User: The target is a PqqD family protein: MSEYYELAEHVVRRPTTSGLTMLFDRRKGVMYELNETASAVVDLLAEGTDGNDELVTALAEQFDADPEEIRGDVQAMLADFTSDGLVAVREAHKVV
The starting binder is a nanobody, numbered sequentially along its chain: EVQLVESGGGLVQAGGSLRLSCVASGISGLPYKLAWYRQPPGNERDWVATISRFYSKSADSVKGRFTVSRDNAKNTLYLQMNSLEPEDTATYYCWDGRQRIWGQGTLVTVSS

A model of the two together, with the target as the first chain:
């Protein structure tokens, strides 16, 4: 099953001076300080790279890392962010 | 069995700094997400900060003064506390929400 992810409507991205990304959750009033990997994922989502496989491919290239290790990290991060209400999951767009 | 053990508490003057540690044992590696809570004398436990593998967040009351970090090689979560105030006096606890376990706590006393 293909899943798509998007930042929740109430979440705002802000760049940092160090080149990372912060998220502000407008509902909870909480600011999240992201590391390099999470910043890259969130930035890719905002740019339209929103499928699991596409995210893994882009990140593995960007970090010159093992795609299977990246896949584990991406899955863990997206599950965590979905649980915290920062990311929403959508079903596949395709009609079969 | 998973255990969390805090250390690094003590007496410090207002304006001073202190670093707390939380060591996880009984599993391989540090849990994915851990938090610091504190309980001021006679009060409820309050959330202080959370760190996962990918992000951190902290309560407004400690923002800019406290920094949470993790060292996966040492299975250790840290809380760096700077610019301490008497209101920061509390017992500080490490919390793993997935395992639903608390550490024993470490006492921090900030004198004026």
């Amino acid at each position: 099953m293909s899943e798509y992810y998007e930042l929740a409507e109430h979440v705002v991205r802000r760049p940092t001076t160090s080149g990372l990304t912060m998220l502000f959750d407008r509902r909870k009033g909480v600011m999240y300080e992201l590391n390099e990997t999470a910043s890259a994922v969130v930035d890719l989502l905002a740019e339209g790279t929103d499928g699991n496989d596409e995210l893994v491919t882009a990140l593995a290239e960007q970090f010159d890392a093992d795609p299977e290790e990246i896949r584990g990290d991406v899955q863990a991060m997206l599950a965590d962010f979905t649980s915290d209400g920062l990311v929403a999951v959508r079903e596949a767009h395709k009609v079969v | 069995e998973v255990q969390l053990v805090e250390s690094g508490g003590g007496l410090v003057q207002a304006g001073g700094s202190l670093r707390l540690s939380c060591v996880a044992s009984g599993i391989s590696g540090l849990p994915y997400k851990l938090a610091w809570y504190r309980q001021p004398p006679g009060n409820e436990r309050d959330w202080v900060a959370t760190i996962s593998r990918f992000y951190s967040k902290s309560a407004d009351s400690v923002k800019g003064r406290f920094t949470v970090s993790r060292d996966n090689a040492k299975n250790t979560l840290y809380l760096q506390m700077n610019s301490l105030e008497p209101e920061d006096t509390a017992t500080y606890y490490c919390w793993d929400g997935r395992q639903r376990i608390w550490g024993q706590g470490t006492l921090v006393t900030v004198s004026s």
Where do they meet?

Reply: The nanobody's CDR2 runs along a target strand carrying Y32, E33 and L34, and reaches a helix where hydrophobic A76, M77 and F81 lie among acidic D73, D80 and D84. From CDR1, binder Y32 hydrogen-bonds to target D80, and binder K33 forms salt bridges with target D80 and D84. All structures and effects on binding here are computed, not measured. Each trial alters the best design so far, called the template.

User: What's the effect of S56T with K57R on binding?

Reply: Negative, and strongly so, in the prediction. In the template, binder S56 pairs its backbone with target E33, while binder K57 rests against target V30 and Y32 and forms a salt bridge with D84. Both CDR2 substitutions look conservative, yet the variant cannot be placed reliably on the target, and neither can be blamed alone.

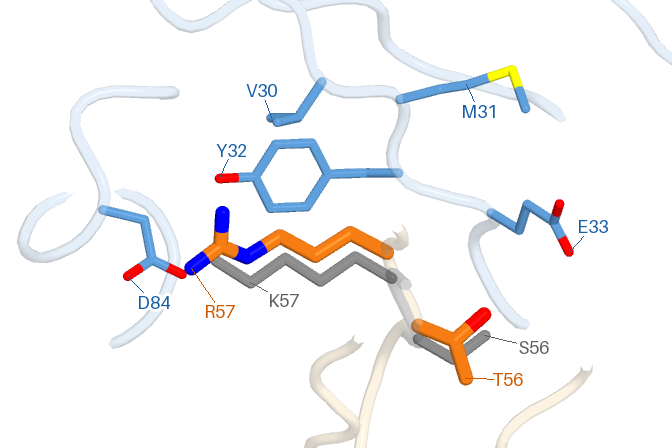
S56T and K57R near target V30, Y32, E33 and D84, with old side chains gray, new ones orange and target residues blue. Each close-up shows one of several predicted models, with close polar atoms joined by dashes; the text counts only contacts that most of the models share.

User: Does Y55V leave the binder's affinity intact?

Reply: No, predicted affinity drops sharply. Binder Y55 spans strand and helix, touching target Y32, L34, D80 and F81 and hydrogen-bonding to D84. With valine, no dependable binding mode emerges. Its short side chain probably cannot fill the space the ring occupies.

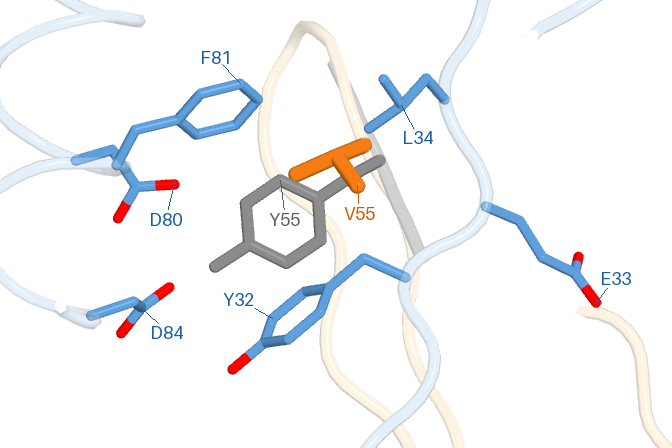
Y55V among target Y32, L34, D80, F81 and D84.

User: Is the variant with Y55W and S58Y worth pursuing for binding?

Reply: Yes, it is predicted to bind better, and it becomes the template. Binder W55 keeps the tyrosine's packing partners, leans on target D84 and hydrogen-bonds to D80 instead. Farther along CDR2, Y58 lies against target E33, where serine made no lasting contact. Larger aromatic surfaces plausibly cover the site better, though the credit cannot be divided between them.

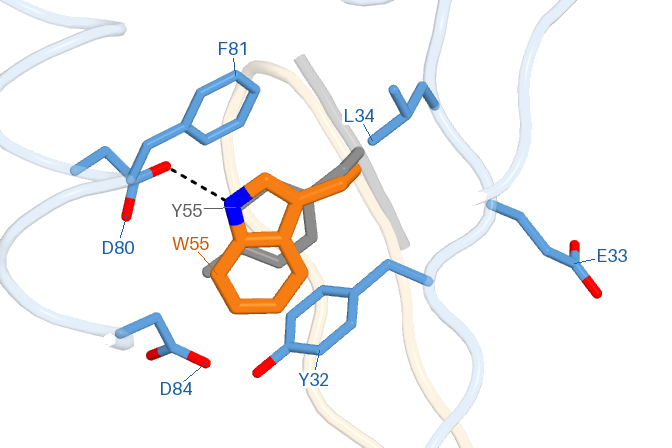
Y55W among target Y32, L34, D80, F81 and D84.

User: Explain what S52G with S56F does to binding.

Reply: The pair severely impairs modelled binding. In the template, binder S52 hydrogen-bonds to target D80, and binder S56 pairs with the target strand. The variant has no trustworthy pose. Glycine removes a hydroxyl and may loosen CDR2, while phenylalanine may crowd the strand pairing.

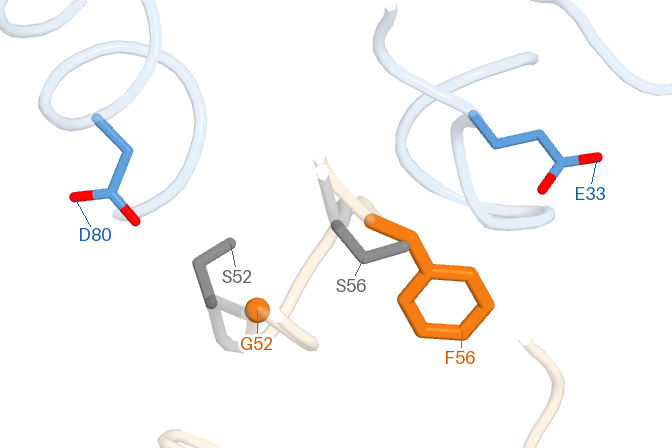
S52G and S56F beside target E33 and D80.

User: What happens to affinity when Y58I is introduced?

Reply: Predicted affinity falls, so Y58 stays. The tyrosine lies against target E33, whereas isoleucine only grazes target M31, and binder F54 loses its contact with target D80. A long, flat ring seems to suit this strand surface better than a short, branched side chain.

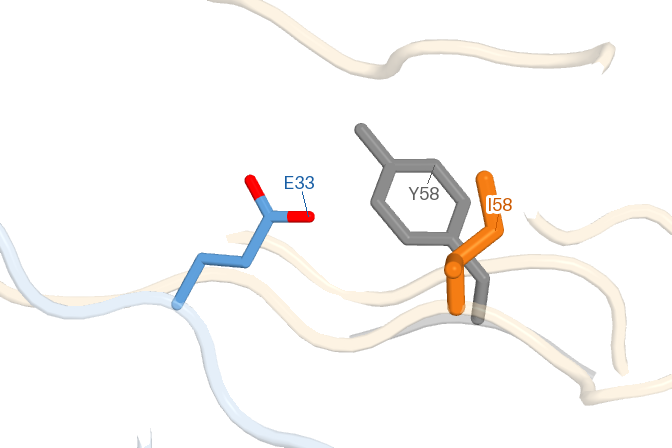
Y58I beside target E33.

User: What's the effect of S52T with F54W?

Reply: Negative, by a large computed margin. Binder T52 keeps the hydrogen bond to target D80 and adds packing there. Binder W54, like the phenylalanine, bonds to the backbone of target N35 and touches A76, M77 and D80. These contacts don't explain the loss, although the added bulk may strain the fit.

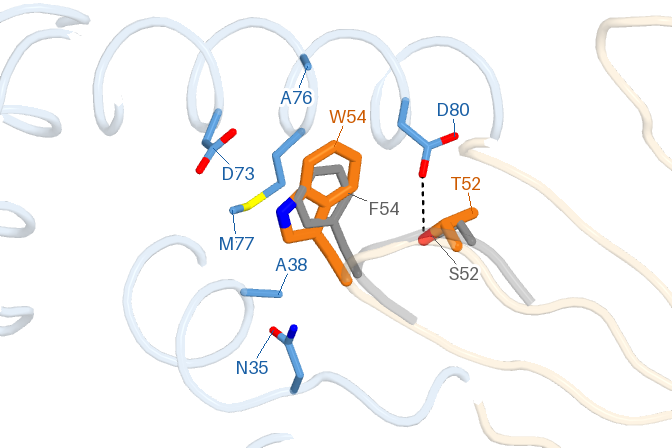
S52T and F54W near target N35, A76, M77 and D80.

User: Does K57A leave affinity intact?

Reply: Yes, predicted affinity is about the same, and the template keeps K57. Alanine still touches target Y32 but gives up the hydrogen bond to it, the contact with V30 and the salt bridge to D84. In exchange, a positive charge near target K28 disappears, and framework W47 of the binder meets target V30. These effects may roughly cancel.

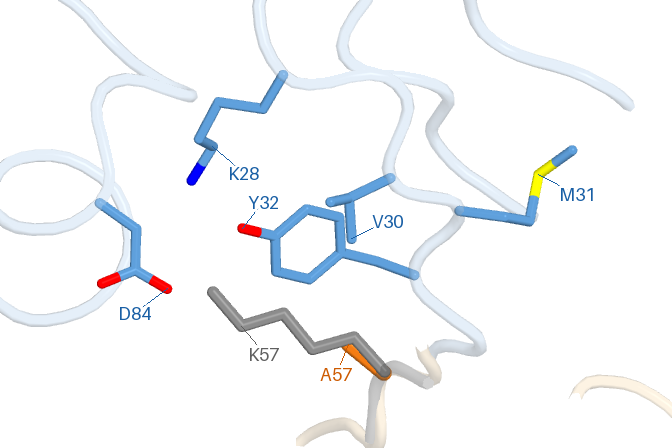
K57A near target K28, V30, Y32 and D84.

User: Is the variant with R53G and Y58S worth pursuing?

Reply: No, it is expected to bind far worse, and its position on the target is uncertain. The substitutions remove the arginine that forms a salt bridge with target D73 and the ring that covers target E33. Losing support at both ends of this CDR2 stretch is a plausible cause.

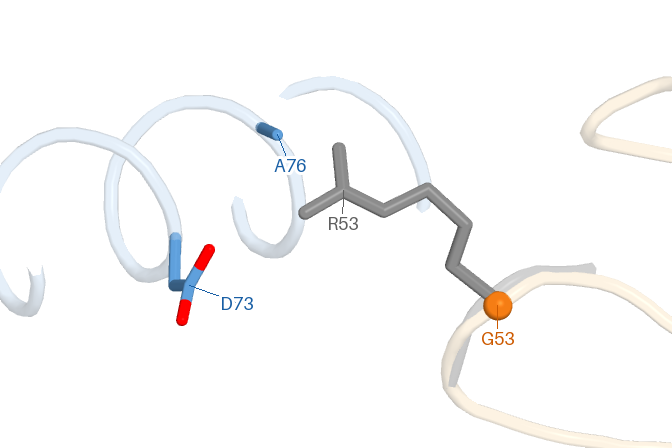
R53G beside target D73 and A76.

User: Explain what F54L does to binding.

Reply: It enhances predicted binding and joins the template. Leucine keeps the backbone bond to target N35 and the contact with M77, but nestles against N35 and D73 in place of A76 and D80. Binder Y58 gains a backbone bond to target M31, binder W47 reaches target V30, and binder Y32 touches target A76. Some polar links go, including binder K33 to target D84 and binder S52 to target D80. The smaller side chain may let CDR2 settle more fully along the strand.

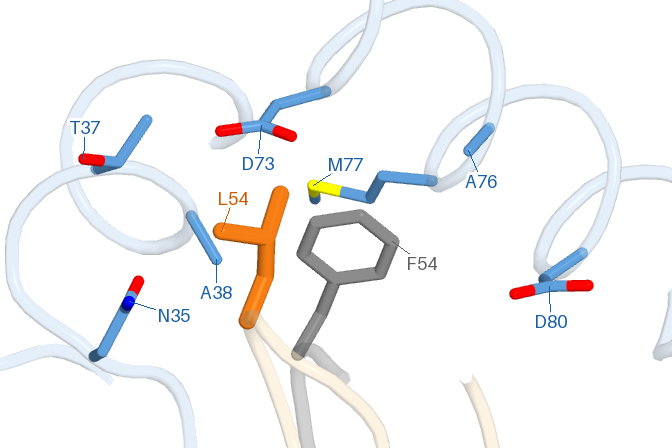
F54L among target N35, D73, A76, M77 and D80.

User: What happens to affinity with L54H?

Reply: Computed affinity falls. Histidine adds a hydrogen bond to target N35, and the polar links of binder K33 and S52 return. However, it loses contact with target D73, binder Y58 loses its backbone bond to target M31, and binder Y32 its hydrogen bond to target D80. A polar ring seems to fit beside target M77 less well than leucine.

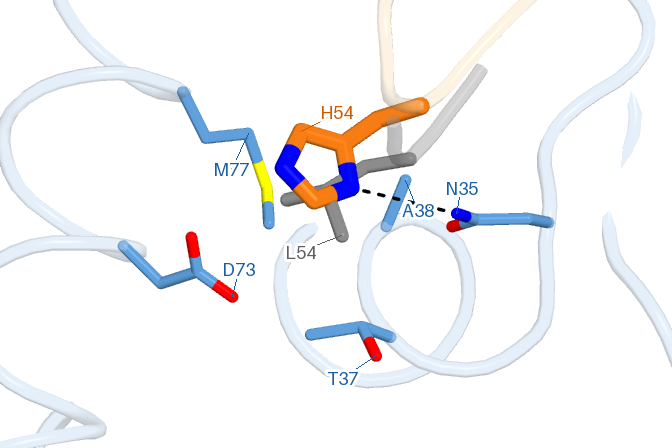
L54H among target N35, T37, D73 and M77.

User: What's the effect of S56D?

Reply: Negative, as modelled. The backbone bond to target E33 survives, but aspartate puts a negative charge beside that glutamate. Repulsion is the likely cost, and the template keeps serine.

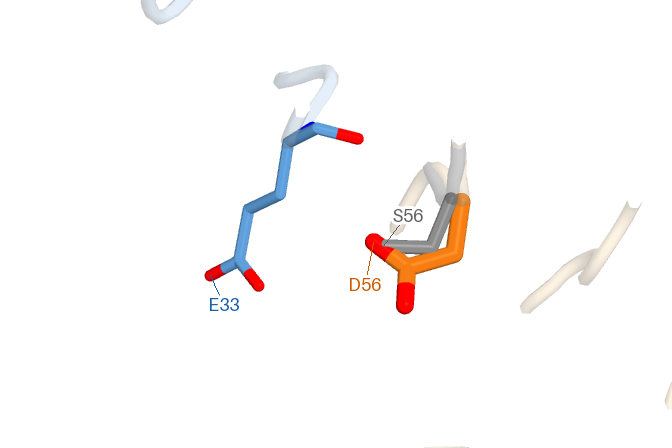
S56D beside target E33.

User: Do Y32F and L54V together leave the binder's affinity intact?

Reply: No, predicted affinity drops steeply, with no convincing bound arrangement. Phenylalanine lacks the hydroxyl that binder Y32 presumably offers to target D80. Valine is shorter than leucine and may fall short of target D73 and M77. Either or both could be responsible.

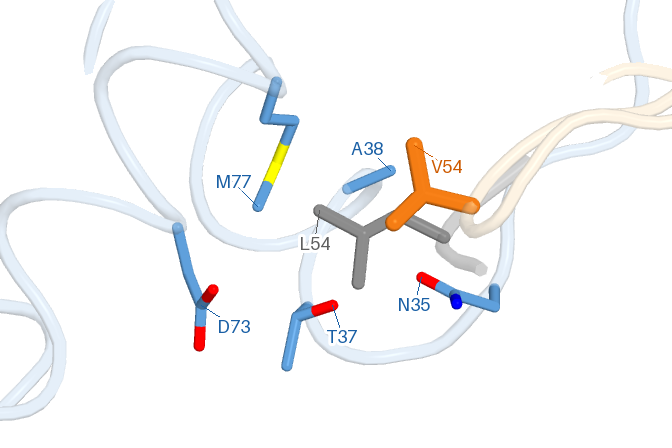
L54V among target N35, T37, D73 and M77.

User: Is the P31L variant worth pursuing?

Reply: Yes, it binds better in the prediction and becomes the template. Neither proline nor leucine at this CDR1 position makes steady contact with the target, and neighboring binder Y32 loses its contact with target A76. The contacts don't explain the gain; freeing the loop from proline's constraint is one possibility.

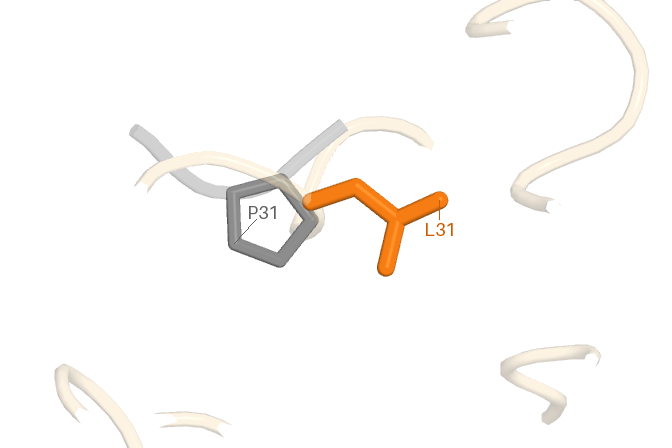
P31L in the binder, with no target residue near enough to draw.

User: Explain what R53K with R98V does to binding.

Reply: The pair enhances modelled binding, and both are carried forward. Binder K53 keeps the salt bridge to target D73 and also packs against it, while binder Y32 gains packing with target A76 and D80. Position 98, in CDR3, has no persistent target contact before or after. The visible changes lie near the lysine, but this trial doesn't isolate it.

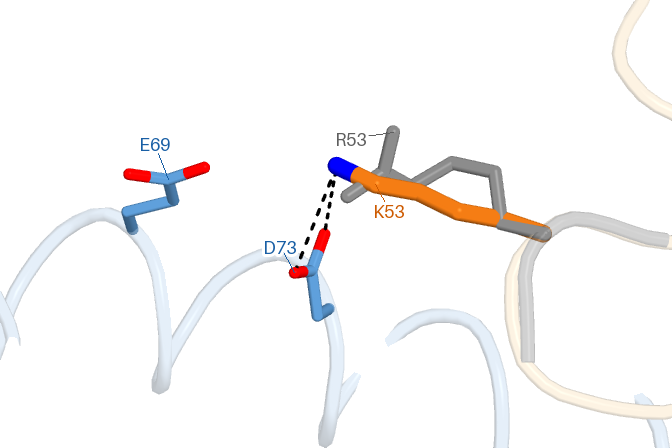
R53K near target E69 and D73.

User: What happens to affinity when K57Y and Y58E are introduced?

Reply: Predicted affinity falls a long way, and no reliable complex emerges. In the template, binder K57 forms a salt bridge with target D84, while binder Y58 pairs with the backbone of target M31, covers M31 and E33, and hydrogen-bonds to E33. Since alanine is tolerated at 57, losing lysine is an unlikely sole cause. Tyrosine's bulk there, or a glutamate facing target E33, may matter more.

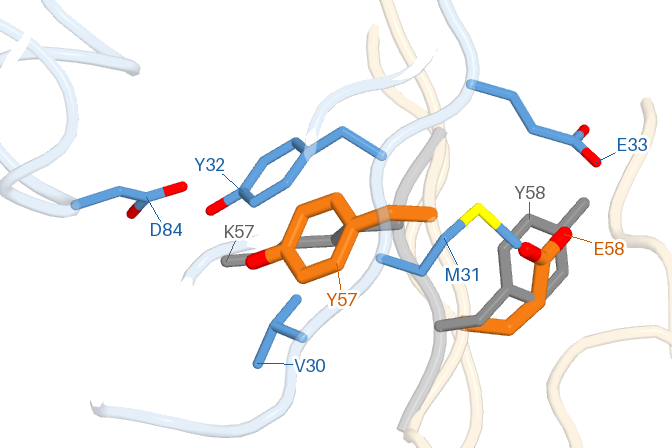
K57Y and Y58E laid onto the template's pose, near target V30, M31, Y32, E33 and D84.

User: What's the effect of Y32W with S56N in the binder?

Reply: Negative, with a large predicted loss. Binder Y32 touches target A76 and D80 and hydrogen-bonds to D80, whereas tryptophan holds no steady contact. Binder N56 keeps the backbone pairing with target E33 and even adds a hydrogen bond to it. The lost CDR1 contacts are the more visible suspect, but asparagine may contribute.

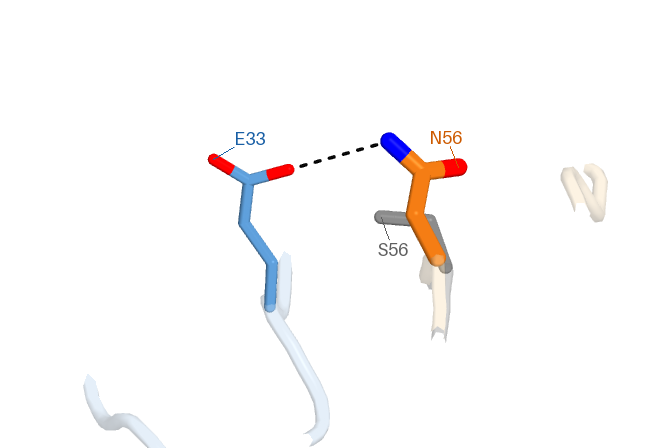
S56N beside target E33.

User: Which design comes out best overall?

Reply: The best carries P31L, R53K, F54L, Y55W, S58Y and R98V: EVQLVESGGGLVQAGGSLRLSCVASGISGLLYKLAWYRQPPGNERDWVATISKLWSKYADSVKGRFTVSRDNAKNTLYLQMNSLEPEDTATYYCWDGVQRIWGQGTLVTVSS
It is predicted to bind far better than the starting nanobody, and its interface is modelled with confidence.

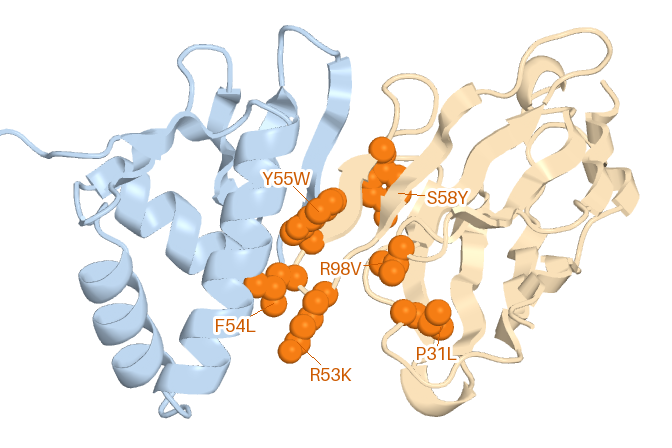
The whole final complex, with the target pale blue, the binder pale orange and side chains that differ from the start as orange spheres.

User: What does this target want from a binder?

Reply: The predictions favor a CDR2 that pairs with the target's backbone, with binder positions 54, 56 and 58 bonding to target N35, E33 and M31. Framework D60 extends that pairing to target G29, while framework W47 and K63 cover target V30 and M31.

Among binder side chains, they favor leucine at 54 beside target M77, a large aromatic at 55 against target Y32 and F81, a small neutral serine at 56, and tyrosine at 58 over target M31 and E33. The target's acidic helix is met by binder K53 at D73, binder Y32 and K33 at D80, and binder K57 at D84, though that last salt bridge appears dispensable. Leucine at binder position 31 helps without steady contact.

The predictions argue against valine at 55, histidine at 54, aspartate at 56 and isoleucine at 58. Replacing binder Y32 or S52, putting glycine at 53, using tryptophan or valine at 54, or otherwise enlarging 56 also looks risky, but those warnings rest on paired substitutions.